Engineer: The target is a MerR family transcriptional regulator from Snodgrassella, possibly just one domain of it: MNNIQQDIELSFDDLVRACDNQSSWVLSLIAESVIPATQKPELERYTGYHMAIARRAWRIHRDFDASASATALILQLLDEVEDLRRRG

The starting nanobody, numbered sequentially along its chain: QVQLVESGGSLVQPGGSLRLSCAASGRTASINYMGWFRQAPGKEREFVAAIGWVLGTTNYADSAKGRFTLSRDNTKNTVYLQMNSLKPDDTAVYYCAAKTLPGPATVAENYGYWGQGTQVTVSS

Analyst: Every structure and shift in binding here comes from prediction, not measurement.

Engineer: Does T57S, in the binder's CDR2, tighten binding?

Analyst: No, predicted binding is essentially unchanged. The parent, our best design so far, has no reliable pose. S57 keeps a hydroxyl, hydrogen-bonds to target E80 and touches L84, but brings no advantage.

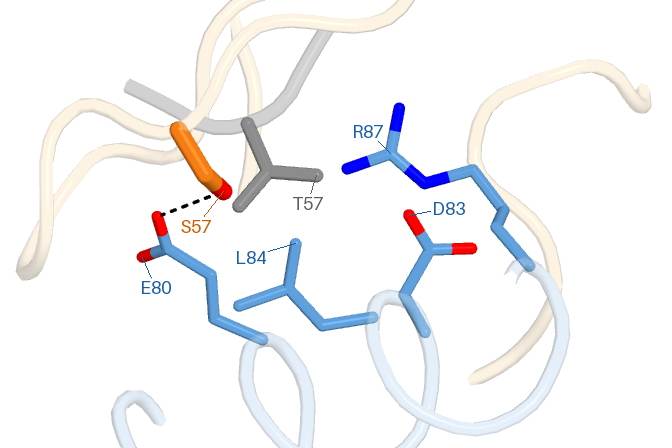
T57S, with the old side chain gray, the new one orange, and target E80, D83, L84 and R87 blue. Each close-up shows one of several predicted models, with close polar atoms joined by dashes; the description keeps to bonds found in a majority of the models.

Engineer: P102W in CDR3: good idea or bad?

Analyst: Neither; predicted binding holds steady. W102 lies against target Y49, R56, L75, L78 and D79, with hydrogen bonds to Y49 and D79. Why that doesn't improve on the unsettled parent is unclear.

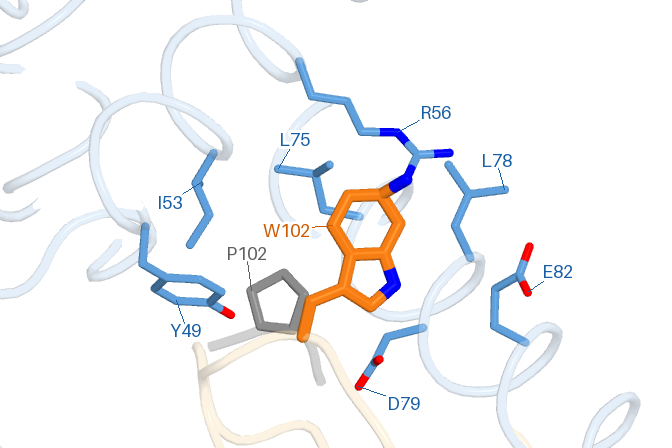
P102W beside target Y49, R56, L75, L78 and D79.

Engineer: Is P102R an upgrade?

Analyst: No, it's predicted to be a sideways move. With either rigid proline or flexible, charged arginine, the binder's placement stays uncertain.

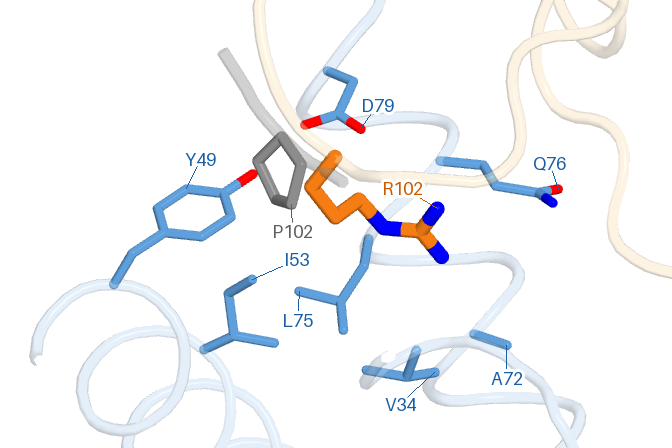
P102R with target Y49, I53, L75 and D79.

Engineer: Is L55I, in CDR2, favourable or unfavourable?

Analyst: Neither; it looks neutral in the prediction. The side chain stays hydrophobic and only its branch point moves. No dependable pose emerges.

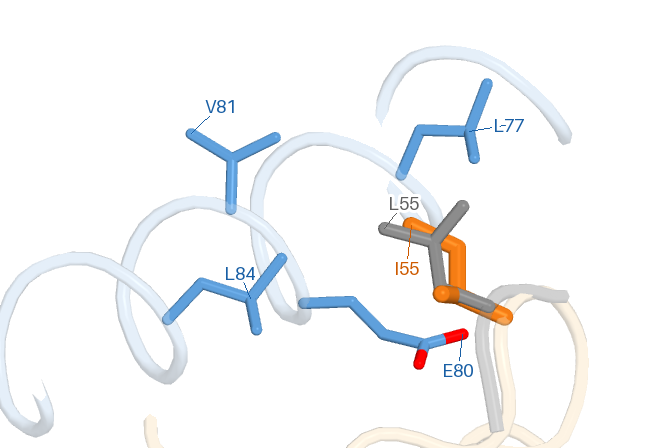
L55I near target L77, E80, V81 and L84.

Engineer: Does G56R, next door, bind more tightly than the parent?

Analyst: No, predicted binding is weaker. Glycine allows backbone turns that arginine resists, so the loop may suffer, but neither version has trustworthy contacts to confirm that.

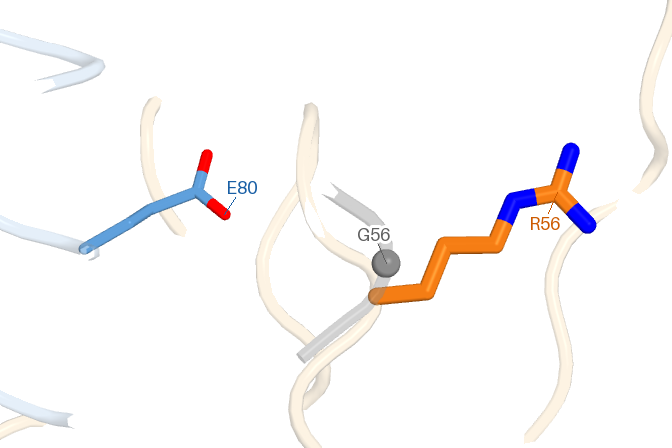
G56R alongside target E80.

Engineer: Is L101F in CDR3 a good idea?

Analyst: It makes little difference to computed binding. An aromatic ring offers more surface than leucine, yet the binder still finds no clear position.

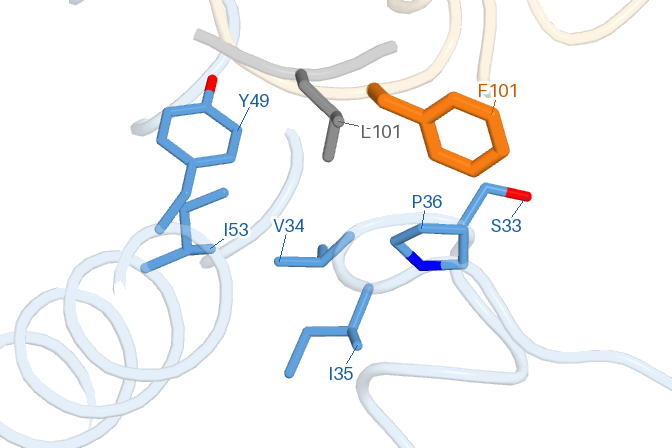
L101F with target V34, P36, Y49 and I53.

Engineer: Would V54I in CDR2 be an upgrade?

Analyst: No, it's expected to match the parent. I54 rests on target L73, Q76 and L77, and its backbone hydrogen-bonds to E80. The leucines suit a hydrophobic partner, but no gain follows.

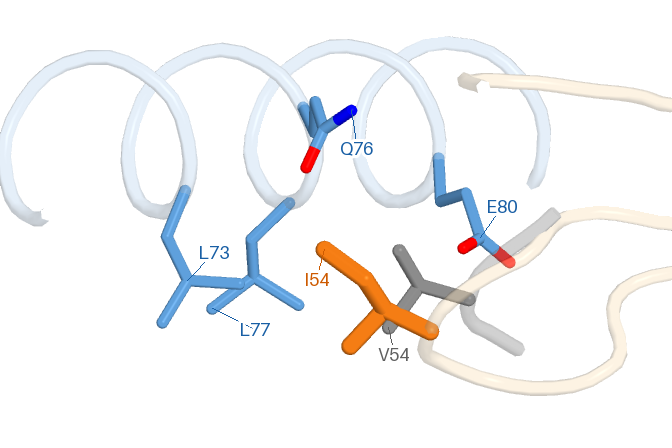
V54I beside target L73, Q76, L77 and E80.

Engineer: How would you rate Y33A, in CDR1?

Analyst: Neutral, as modelled. The pose is unresolved with or without the ring, so this says little about its value in a seated binder.

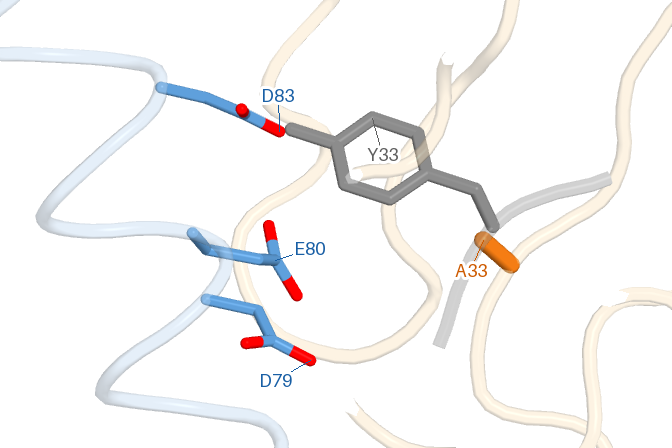
Y33A with target D79, E80 and D83.

Engineer: Does T58Q in CDR2 strengthen binding?

Analyst: No, predicted binding stays level. Glutamine's polar group reaches farther than threonine's, but the docking remains too uncertain to assign it a partner.

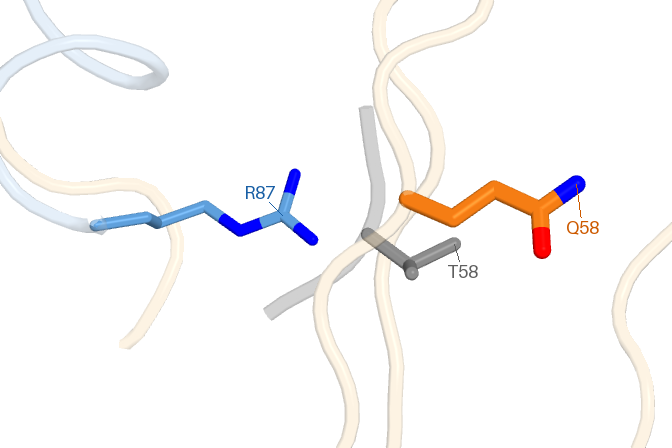
T58Q near target R87.

Engineer: Good or bad idea: E109R, in CDR3?

Analyst: Neither; expected affinity holds. Reversing this charge leaves the binder without a defined pose.

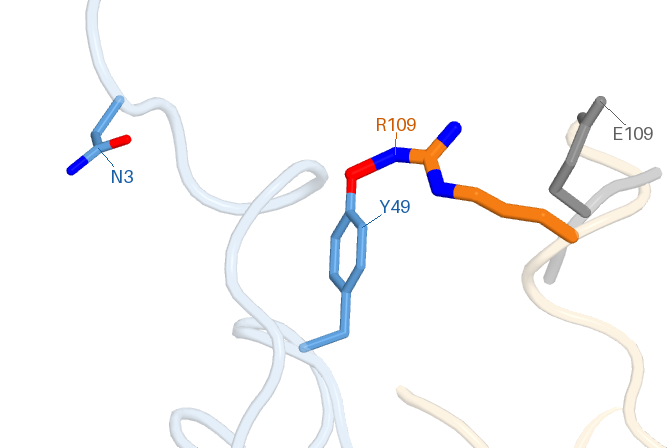
E109R with target N3 and Y49.

Engineer: Is T58E a step up?

Analyst: No, a step sideways in the prediction. E58 hydrogen-bonds to target R87 through its backbone, which needs no particular side chain, and the new charge forms no salt bridge. The starting design is still the parent.

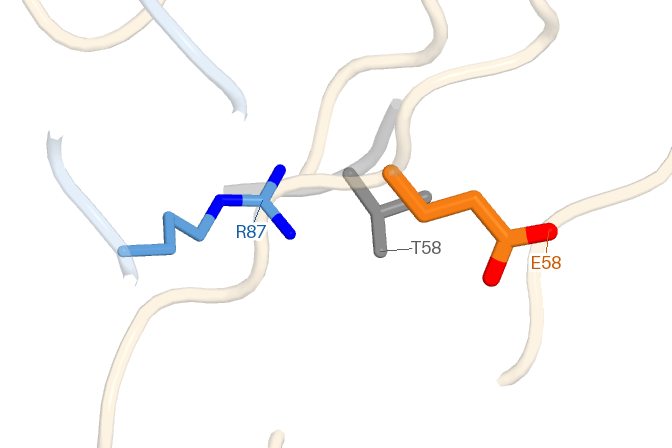
T58E alongside target R87.

Engineer: Is N32Y, in CDR1, favourable or unfavourable?

Analyst: Strongly favourable: predicted binding improves greatly. Where the asparagine version had no settled pose, Y32 lies against L75, Q76 and D79 on a target helix. Its broad ring can cover both the leucine and the carbon portions of the polar side chains, which probably anchors the binder. This becomes the parent.

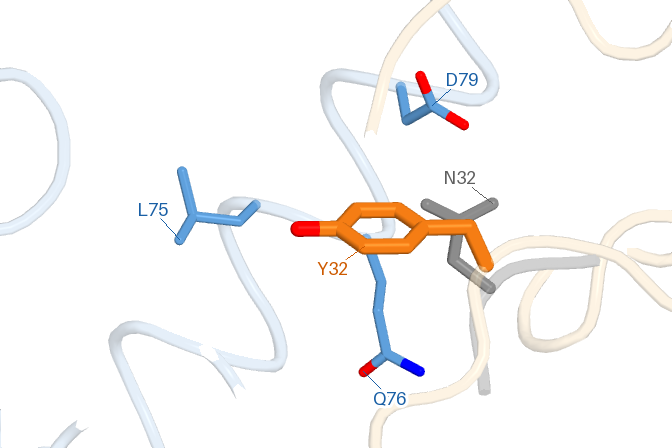
N32Y beside target L75, Q76 and D79.

Engineer: Does adding Y33F make binding tighter?

Analyst: Yes, it's predicted to bind more tightly. Y33 touched target E80 and D83 and hydrogen-bonded to D83. F33 gives up that bond, keeps both neighbours and adds D79. Binder N59 also gains contact with target D83, and binder L101 with target P36. Removing the hydroxyl may let the surfaces fit more closely, outweighing the lost bond. The parent is now N32Y+Y33F.

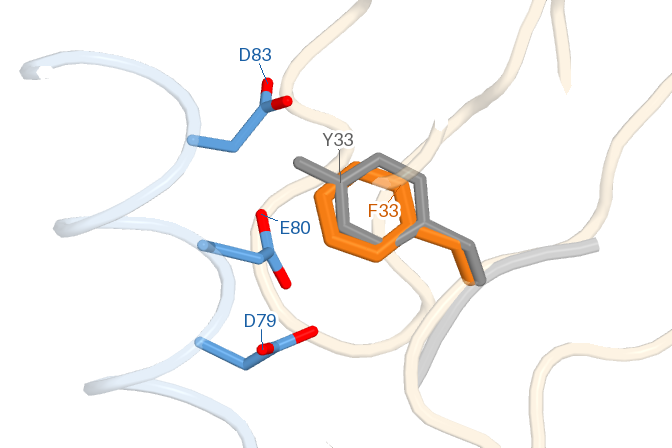
Y33F with target D79, E80 and D83.

Engineer: P102W on this parent: good idea or bad?

Analyst: Good idea; predicted affinity rises. P102 touched only target I53. W102 keeps that and adds R56, L75, L78, D79 and E82. Its backbone hydrogen-bonds to target Y49, and it also bonds to the backbone of target L75, although binder L101 loses target P36.

Tryptophan offers a wide nonpolar face plus a hydrogen-bond donor, which suits this mixed patch. The same change was neutral earlier, so it may pay off only once CDR1 holds the binder in place. It carries forward.

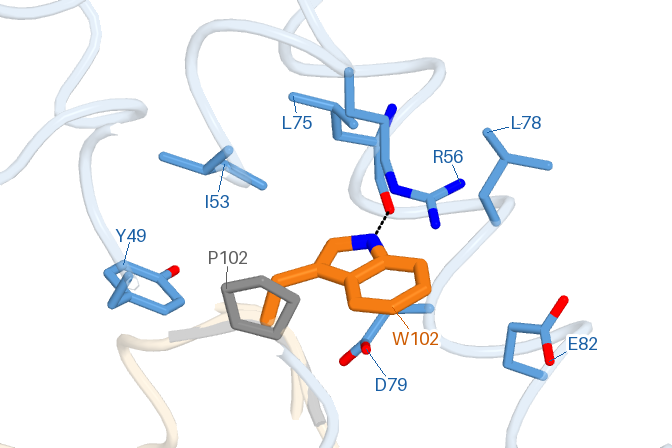
P102W among target Y49, I53, R56, L75, L78, D79 and E82.

Engineer: Is R27H in CDR1 an upgrade?

Analyst: No, the prediction puts it level with the parent. R27 hydrogen-bonds to target S33 and the backbone of A31, while the shorter histidine makes no lasting contact. Those bonds apparently contribute little, perhaps because water competes for them.

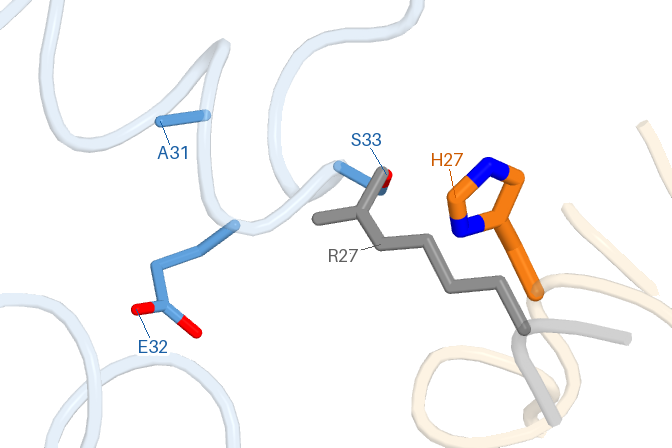
R27H near target A31, E32 and S33.

Engineer: Does S30P, also in CDR1, help or hurt?

Analyst: Neither; computed binding is about the same. S30 only grazes target E32, S33 and Q76, whereas proline settles against E32, S33 and V34. Meanwhile binder R27 loses its hydrogen bonds, and binder A29 its backbone bond to target Q76. The gains and losses may cancel.

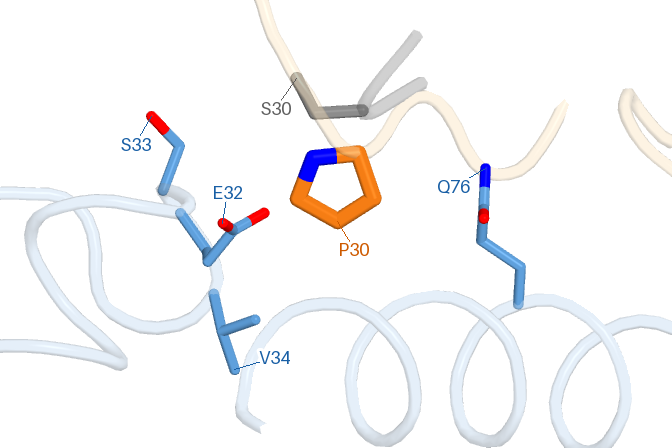
S30P with target E32, S33, V34 and Q76.

Engineer: Does N110F in CDR3 bind more tightly than the parent?

Analyst: No, predicted binding barely moves. Neither side chain engages the target consistently, so the ring has nothing to grip. Binder L101 regains target P36, while binder T57 stops packing against target E80.

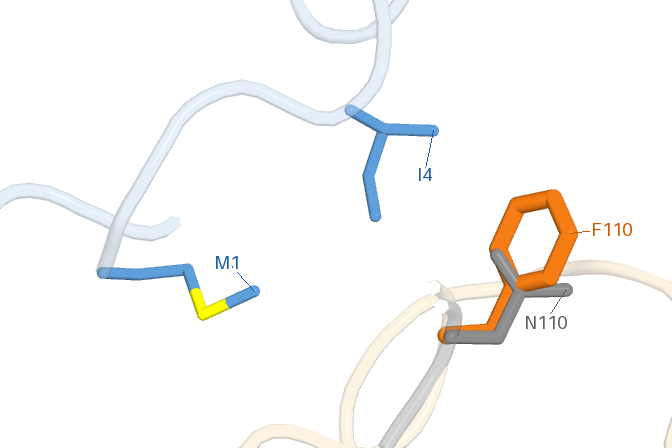
N110F with target M1 and I4.

Engineer: Which design comes out best?

Analyst: N32Y+Y33F+P102W, which has a confidently modelled interface and far better predicted binding than the start: QVQLVESGGSLVQPGGSLRLSCAASGRTASIYFMGWFRQAPGKEREFVAAIGWVLGTTNYADSAKGRFTLSRDNTKNTVYLQMNSLKPDDTAVYYCAAKTLWGPATVAENYGYWGQGTQVTVSS

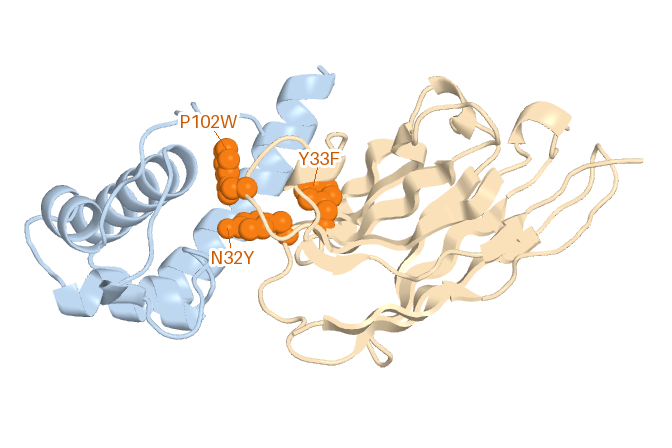
The final complex, with the target pale blue, the binder pale orange and the changed side chains as orange spheres.

Engineer: What does this target want from a binder?

Analyst: The predictions favour aromatic rings along its helical stretch from L75 to D83, acidic though much of it is. Tyrosine at binder position 32 brings the largest gain, covering target L75, Q76 and D79. Phenylalanine at 33 beats tyrosine against target D79, E80 and D83. With those in place, tryptophan at 102 spans target I53, R56, L75 and L78.

Around them, hydrophobic binder V54 and L55 meet target L77, and binder K99 forms a salt bridge with target D79. Binder T57 and N59 hydrogen-bond to target E80 and D83, respectively. Backbone bonds from the binder's CDR1 to target Q76, CDR2 to E80 and R87, and CDR3 to Y49 and D79 complete the fit, so those loop shapes look worth preserving.

Avoid arginine at binder position 56, the one change predicted to weaken binding, and expect little from extra bulk at 110. Treat neutral results from an unsettled pose cautiously, since a side chain may prove useful only after the binder is anchored.